Client: The target is 6,7-dimethyl-8-ribityllumazine synthase from Coxiella burnetii: MTESSFKLAIVVSQFNRAVTEKLLNGVLQRLTELGVQANQIKTVWVPGAVEIPLLAKRLAKSKHYQAVVCLGAVIRGETDHYNYVCQQVSFGCQQVALEYEVPIIFGVLTTTTKEQAFARAGGERGNKGADWADAAVSMIKLMKEIEITDE

My starting design is a 72-residue minibinder: SRRRAERRDRLFARLAYLTFRQATSTVLDFLEDNGDEEAAARFRRQHQDRVFRELGRSPRIRRELRELFREN

Folding the sequences together gives this model.
Amino acid sequence: MTESSFKLAIVVSQFNRAVTEKLLNGVLQRLTELGVQANQIKTVWVPGAVEIPLLAKRLAKSKHYQAVVCLGAVIRGETDHYNYVCQQVSFGCQQVALEYEVPIIFGVLTTTTKEQAFARAGGERGNKGADWADAAVSMIKLMKEIEITDE
Amino acid sequence: SRRRAERRDRLFARLAYLTFRQATSTVLDFLEDNGDEEAAARFRRQHQDRVFRELGRSPRIRRELRELFREN
């Protein structure tokens, strides 16, 4: 990790901010433990989860970032649009990753209650942000391995 | 060499599979937890089909992807 420098972007949804801030803290704490420096990380806030794929696309297209971590929380409160929004954002992020060949870590909690989200964002179930930080670094390493094999 | 190209294709297929897992896991868990099995199956299928369409450009990569999806 310390041999080569990379840059990460984190896109964070302001919707359900109490949860997404805790997810962000989990990501940042784990990245620090993995040796990633603050100047390697760019954090961008978007109004809601629906805006995540647009920002992820812009960041991936820039070619400045070796991975993008997307953080959001979608909690079931109302009806059928909820499921569609979750699926729409997931598809959007996958398309960006495939089109630009930049790892996009889909870190959007999807839970029935806010308590379930908090449990996974630094509560009794840990912080999923740490898992997503690990995934980002692992995907960066895999991409580098593929590039070396091509050389 | 042929061995080097084969290793690259396996790594690329693994990358594509991990991208699928990262893109889908939380949504699938939610849909399944709420008993919406039909929606979960459609969502999984649509994402899986997209992976093959976008990244399965060689017979070897497609074979590796099928193996990864079959094992999991």

Where does it sit?

Consultant: Its first helix runs from the target's Asp150, past hydrophobic Ile146, Leu142 and Met139, across the strand holding Phe106, to Tyr82. Its second covers the target's Gln87 to Leu98. All structures and outcomes here are computed, with none tested experimentally.

Client: Will the target be bound less tightly after Ala23Asn, in the first helix?

Consultant: No, about equally tightly, by prediction. Asparagine keeps alanine's backbone hydrogen bond to the target's Ser90 and contact with Gln94, and also reaches Phe106. We keep the starting sequence as the working design.

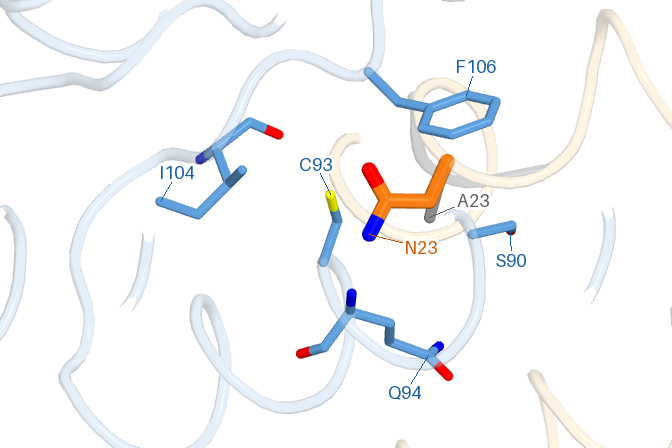
Ala23Asn near the target's Ser90, Gln94 and Phe106, with the old side chain gray, the new orange and target residues blue. In every panel, a dashed line is a polar contact in that particular model; the text follows the consensus of the predictions, so the two can differ.

Client: Should Phe30Tyr, further along that helix, go into the affinity-maturation round?

Consultant: Optional; predicted binding seems unaffected, so we leave it out. Both rings lie against the target's Tyr82, Thr110 and Thr111. Tyrosine adds Thr112 and turns an Arg76 contact into a hydrogen bond.

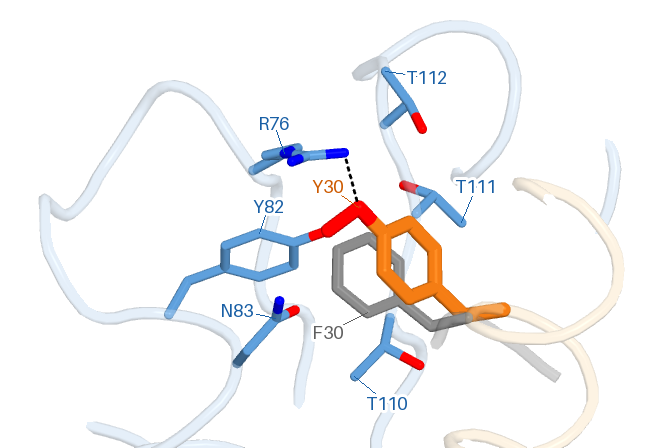
Phe30Tyr among the target's Arg76, Tyr82 and Thr110.

Client: Is binding stronger or weaker with Arg8Tyr, Ala23Leu and Phe30Ile, all in the first helix?

Consultant: Neither; it is modelled as about equal, though the binder shifts. Tyr8 trades a salt bridge with the target's Asp150 for a hydrogen bond to Glu101. Leu23 reaches the target's Phe106, while Ile30 leaves Tyr82 for Arg120. Gains and losses may cancel, and none is kept.

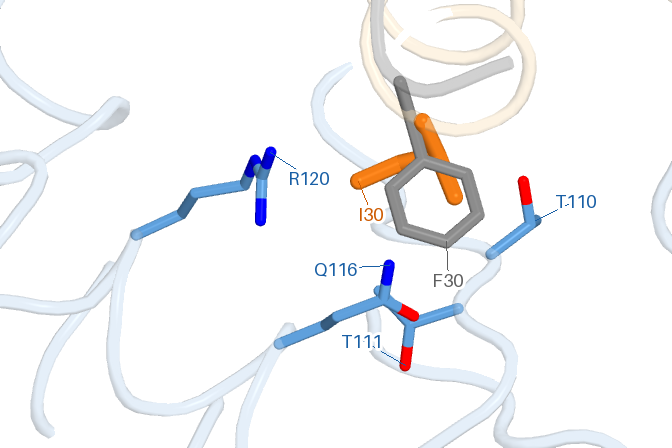
Phe30Ile near the target's Thr111 and Arg120, with the old binder laid onto the new pose.

Client: Does Asn34Gln, late in the first helix, leave affinity intact?

Consultant: Yes, predicted affinity is intact. The longer amide still hydrogen-bonds to the target's Arg76 and adds a bond to Thr112, without evident benefit. Asn34 stays.

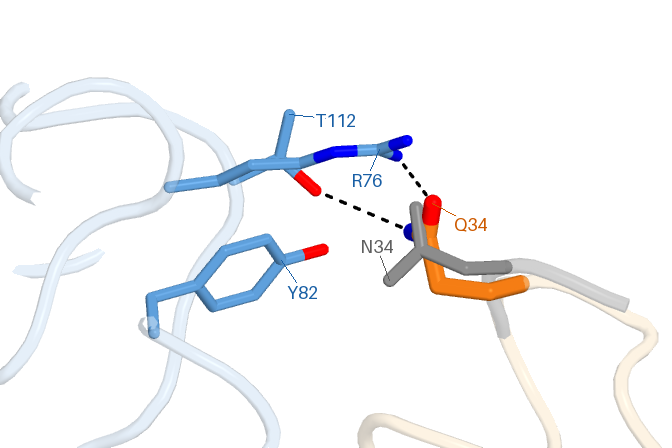
Asn34Gln beside the target's Arg76 and Thr112.

Client: Should I expect Val51Leu, in the second helix, to change binding?

Consultant: Expect it to stay intact. Valine grazes the target's Gln94, whereas leucine reaches Leu98. The binder's Arg50 loses its hydrogen bond to the target's Phe91 backbone, perhaps offsetting that. Val51 stays.

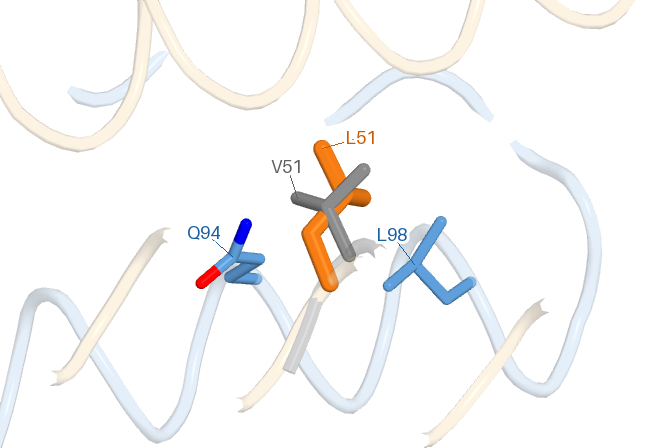
Val51Leu beside the target's Gln94 and Leu98.

Client: Will the target be bound less tightly after Phe43Trp, in the same helix?

Consultant: Yes, less tightly, the predictions say. Phenylalanine rests against the target's Gln87, Ser90 and Phe91. This mutant cannot be placed reliably, so excess bulk is only a guess. We keep Phe43.

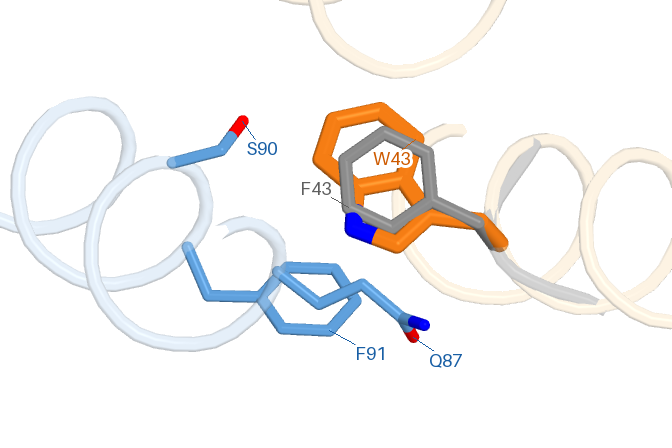
Phe43Trp laid onto the earlier pose, near the target's Gln87, Ser90 and Phe91.

Client: Should the first-helix edits Leu11Asn, Arg14Met and Phe30Arg go into the maturation round?

Consultant: No; they seem to undermine predicted binding, and the mutant's placement is uncertain. Leu11 meets the target's Leu142 and Ile146, which should suit asparagine poorly, while Arg14 only brushes Leu142. Arg30 could put positive charge near the target's Arg76. No single edit can be blamed.

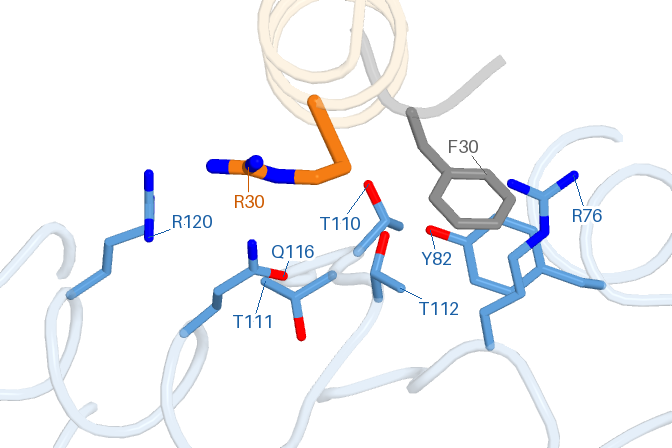
Phe30Arg with the target's Arg76, Tyr82 and Arg120.

Client: Stronger or weaker binding with Asp36Glu, in the loop between those helices?

Consultant: Neither; about equal in the model. Aspartate skims the target's Asn83, and glutamate merely skims Arg76 and Tyr82. Asp36 stays.

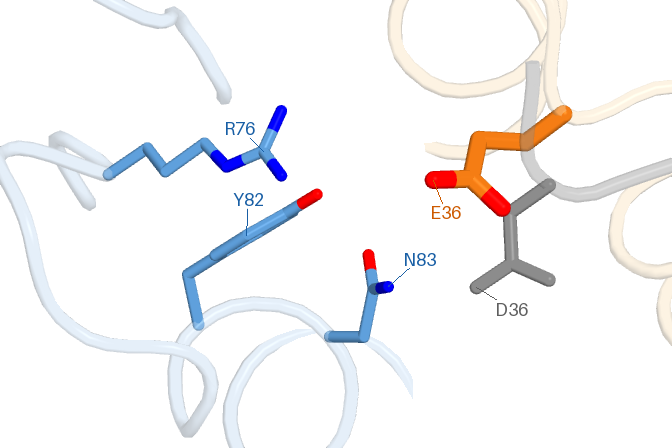
Asp36Glu near the target's Arg76, Tyr82 and Asn83.

Client: Does Ala23Asn with Phe30His leave affinity intact?

Consultant: No, predicted affinity actually increases, and this becomes the working design. Asn23 retains alanine's contacts. His30 keeps a ring against the target's Tyr82 while hydrogen-bonding to it and to the Thr110 backbone, which phenylalanine's side chain cannot do. Ala23Asn alone is neutral, which points to histidine or the pairing.

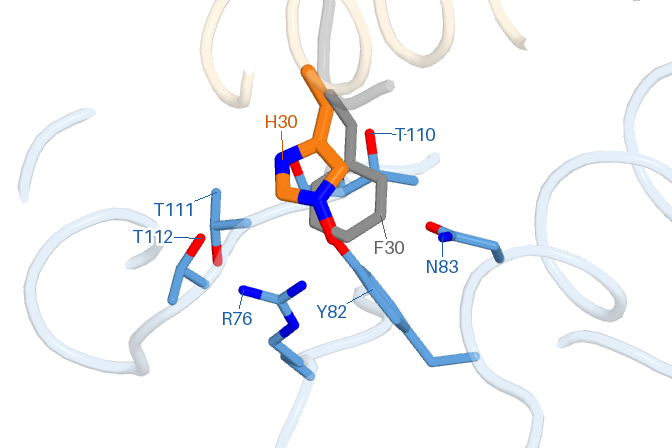
Phe30His beside the target's Tyr82 and Thr110.

Client: Should I expect Glu54Arg, in the second helix, to change binding?

Consultant: Yes, for the better, by prediction, so we carry it forward. Arginine keeps the contact with the target's Leu98 and adds a hydrogen bond to the Glu99 backbone. Positive charge plausibly suits that acidic neighbor too.

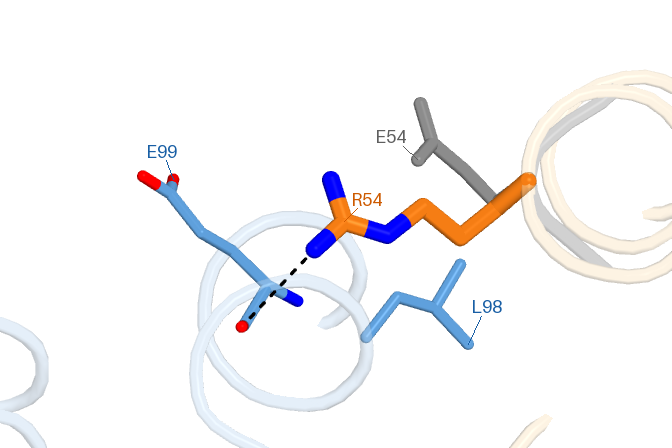
Glu54Arg beside the target's Leu98 and Glu99.

Client: Will the target be bound less tightly after Thr26Glu, midway along the first helix?

Consultant: No, more tightly in the model, and it joins the working design. Threonine hydrogen-bonds to the target's Val108 backbone. Glutamate instead lies against Trp132 and forms a salt bridge with Lys128, probably thanks to its reach and charge.

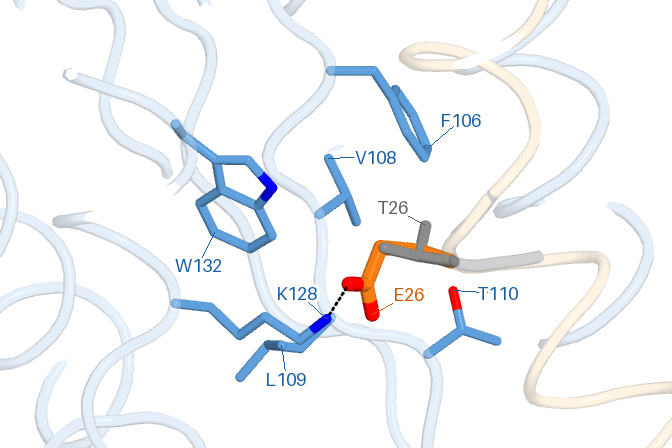
Thr26Glu with the target's Val108, Lys128 and Trp132.

Client: Should Gln22Tyr and Leu31Phe, in the first helix, and His47Met, in the second, go into the maturation round?

Consultant: Yes; together they seem to boost predicted binding, so all are kept. Tyr22 retains contact with the target's Ile105 and Met139 and adds Ala135. Phe31 covers the target's Asn83 and Gln87, where leucine hardly reaches Asn83. Met47 gives up histidine's side-chain hydrogen bonds but stays against the target's Phe91 and Gln94. Better nonpolar packing may explain the shared gain.

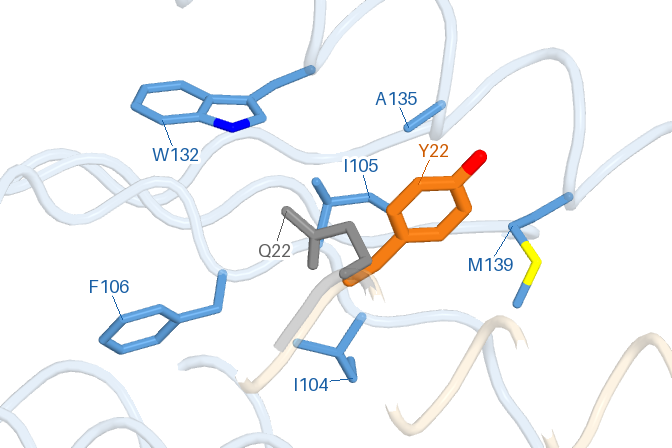
Gln22Tyr near the target's Ile105, Ala135 and Met139.

Client: Stronger or weaker binding with Phe12Ser, in the first helix, plus Phe43Tyr and Leu55Glu, in the second?

Consultant: Much weaker, as modelled, so we discard them. Position 12 only grazes the target's Ile146 either way. Tyr43 adds contact with the target's Phe91 and a hydrogen bond to Ser90, but the binder's Asn23 loses its own bond there. Charged Glu55 nearly lets go of the target's Leu98. Losing that hydrophobic contact may matter, though the edits are not separated.

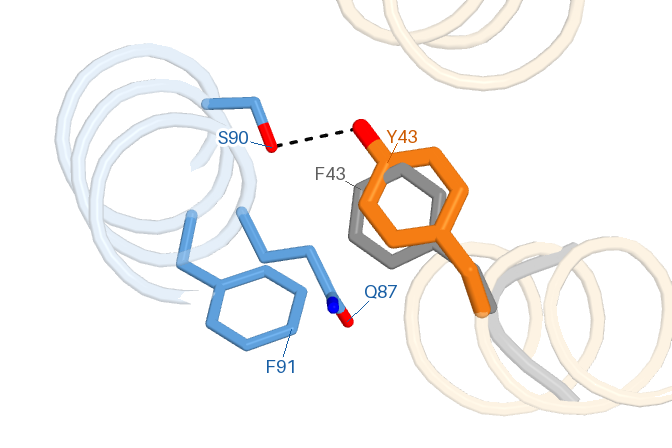
Phe43Tyr beside the target's Gln87, Ser90 and Phe91.

Client: Does Glu6Ala, early in the first helix, leave affinity intact?

Consultant: No, predicted affinity drops, so Glu6 stays. Neither residue makes lasting contact with the target. Contacts slip elsewhere, including binder Leu55 with target Leu98, but the cause is unclear.

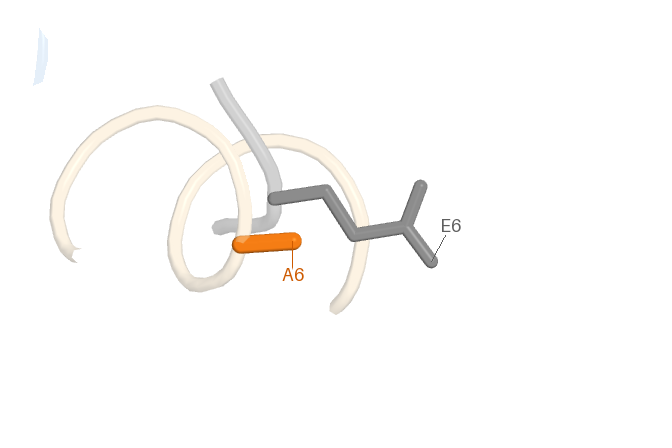
Glu6Ala, with no target residue close enough to draw.

Client: Should I expect Arg57Tyr, in the loop after the second helix, to change binding?

Consultant: Expect a change for the worse; we keep Arg57. Neither side chain consistently touches the target, so direct contacts do not explain it.

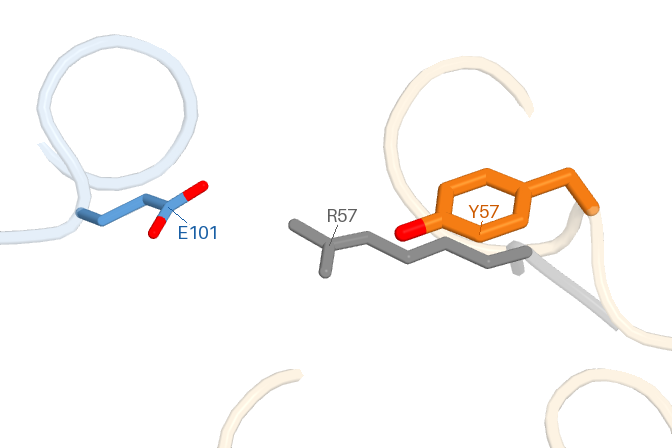
Arg57Tyr with the target's Glu101.

Client: Will the target be bound less tightly after Arg8Gln, Leu18Met and Leu55Val?

Consultant: Yes, less tightly by prediction, so none is adopted. Gln8 replaces the salt bridge to the target's Asp150 with a hydrogen bond. Met18, also in the first helix, meets the target's Met139 as leucine does. The shorter Val55 loses the target's Leu98. Either loss could contribute.

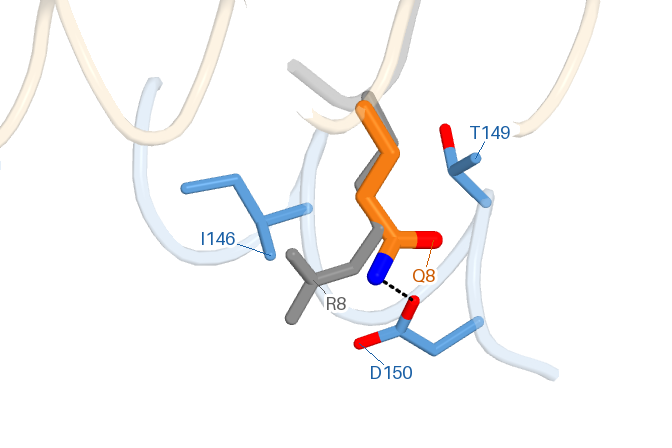
Arg8Gln near the target's Thr149 and Asp150.

Client: Should Thr24Ala and Asp29Glu, in the first helix, and Ala39Glu, in the second, go into the maturation round?

Consultant: Yes; they seem to boost predicted binding and are kept. Position 24 remains marginal, near the target's Ser90. Glu29 forms a salt bridge with the target's Lys128, which aspartate scarcely reaches. Glu39 hydrogen-bonds to the target's Gln87, where alanine makes no lasting contact. The longer acidic side chains plausibly help, though neither is tried alone.

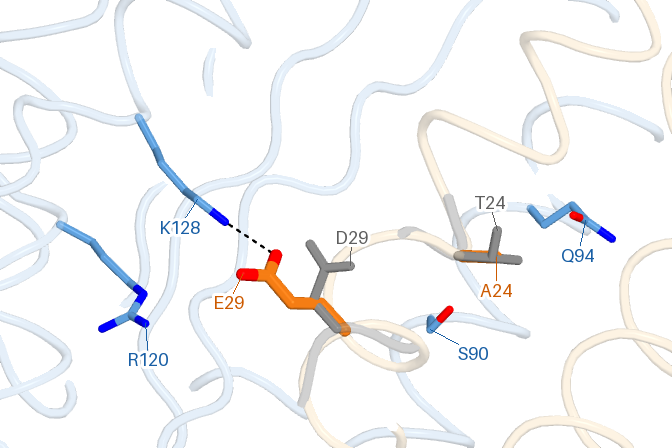
Asp29Glu and Thr24Ala with the target's Lys128, Ser90 and Gln94.

Client: Which design is best overall?

Consultant: This latest working design, predicted to bind far better than the start, with a confidently modelled interface: SRRRAERRDRLFARLAYLTFRYNASEVLEHFEDNGDEEEAARFRRQMQDRVFRRLGRSPRIRRELRELFREN

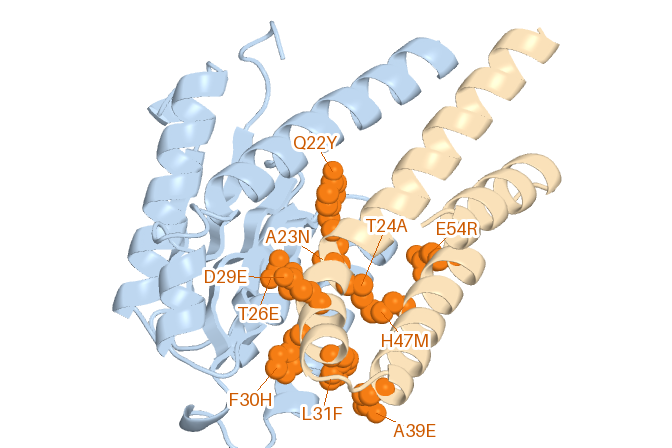
The final complex, target pale blue and binder pale orange, with side chains that differ from the start as orange spheres.

Client: So what does this target want?

Consultant: The predictions favor nonpolar side chains on its hydrophobic patches: binder Leu11, Leu15, Leu18 and Tyr22 over the target's Ile105 and Met139 to Ile146, Met47 against Phe91, and Leu55 against Leu98. They favor phenylalanines at binder positions 31 and 43, by the target's Gln87.

Around these, they favor matched polar partners: binder His30 for the target's Tyr82 and Thr110, glutamates at 26 and 29 for Lys128, Glu39 for Gln87, Arg54 near Glu99, and Arg8 for Asp150. Several arrive in groups, so their individual worth is uncertain.

They disfavor tryptophan at binder position 43 and, more tentatively, a polar residue at 11, arginine at 30, or a shorter or charged residue at 55. An extra hydrogen bond does not guarantee a predicted gain, and residues outside the interface, such as the binder's Glu6 and Arg57, are not automatically safe to replace.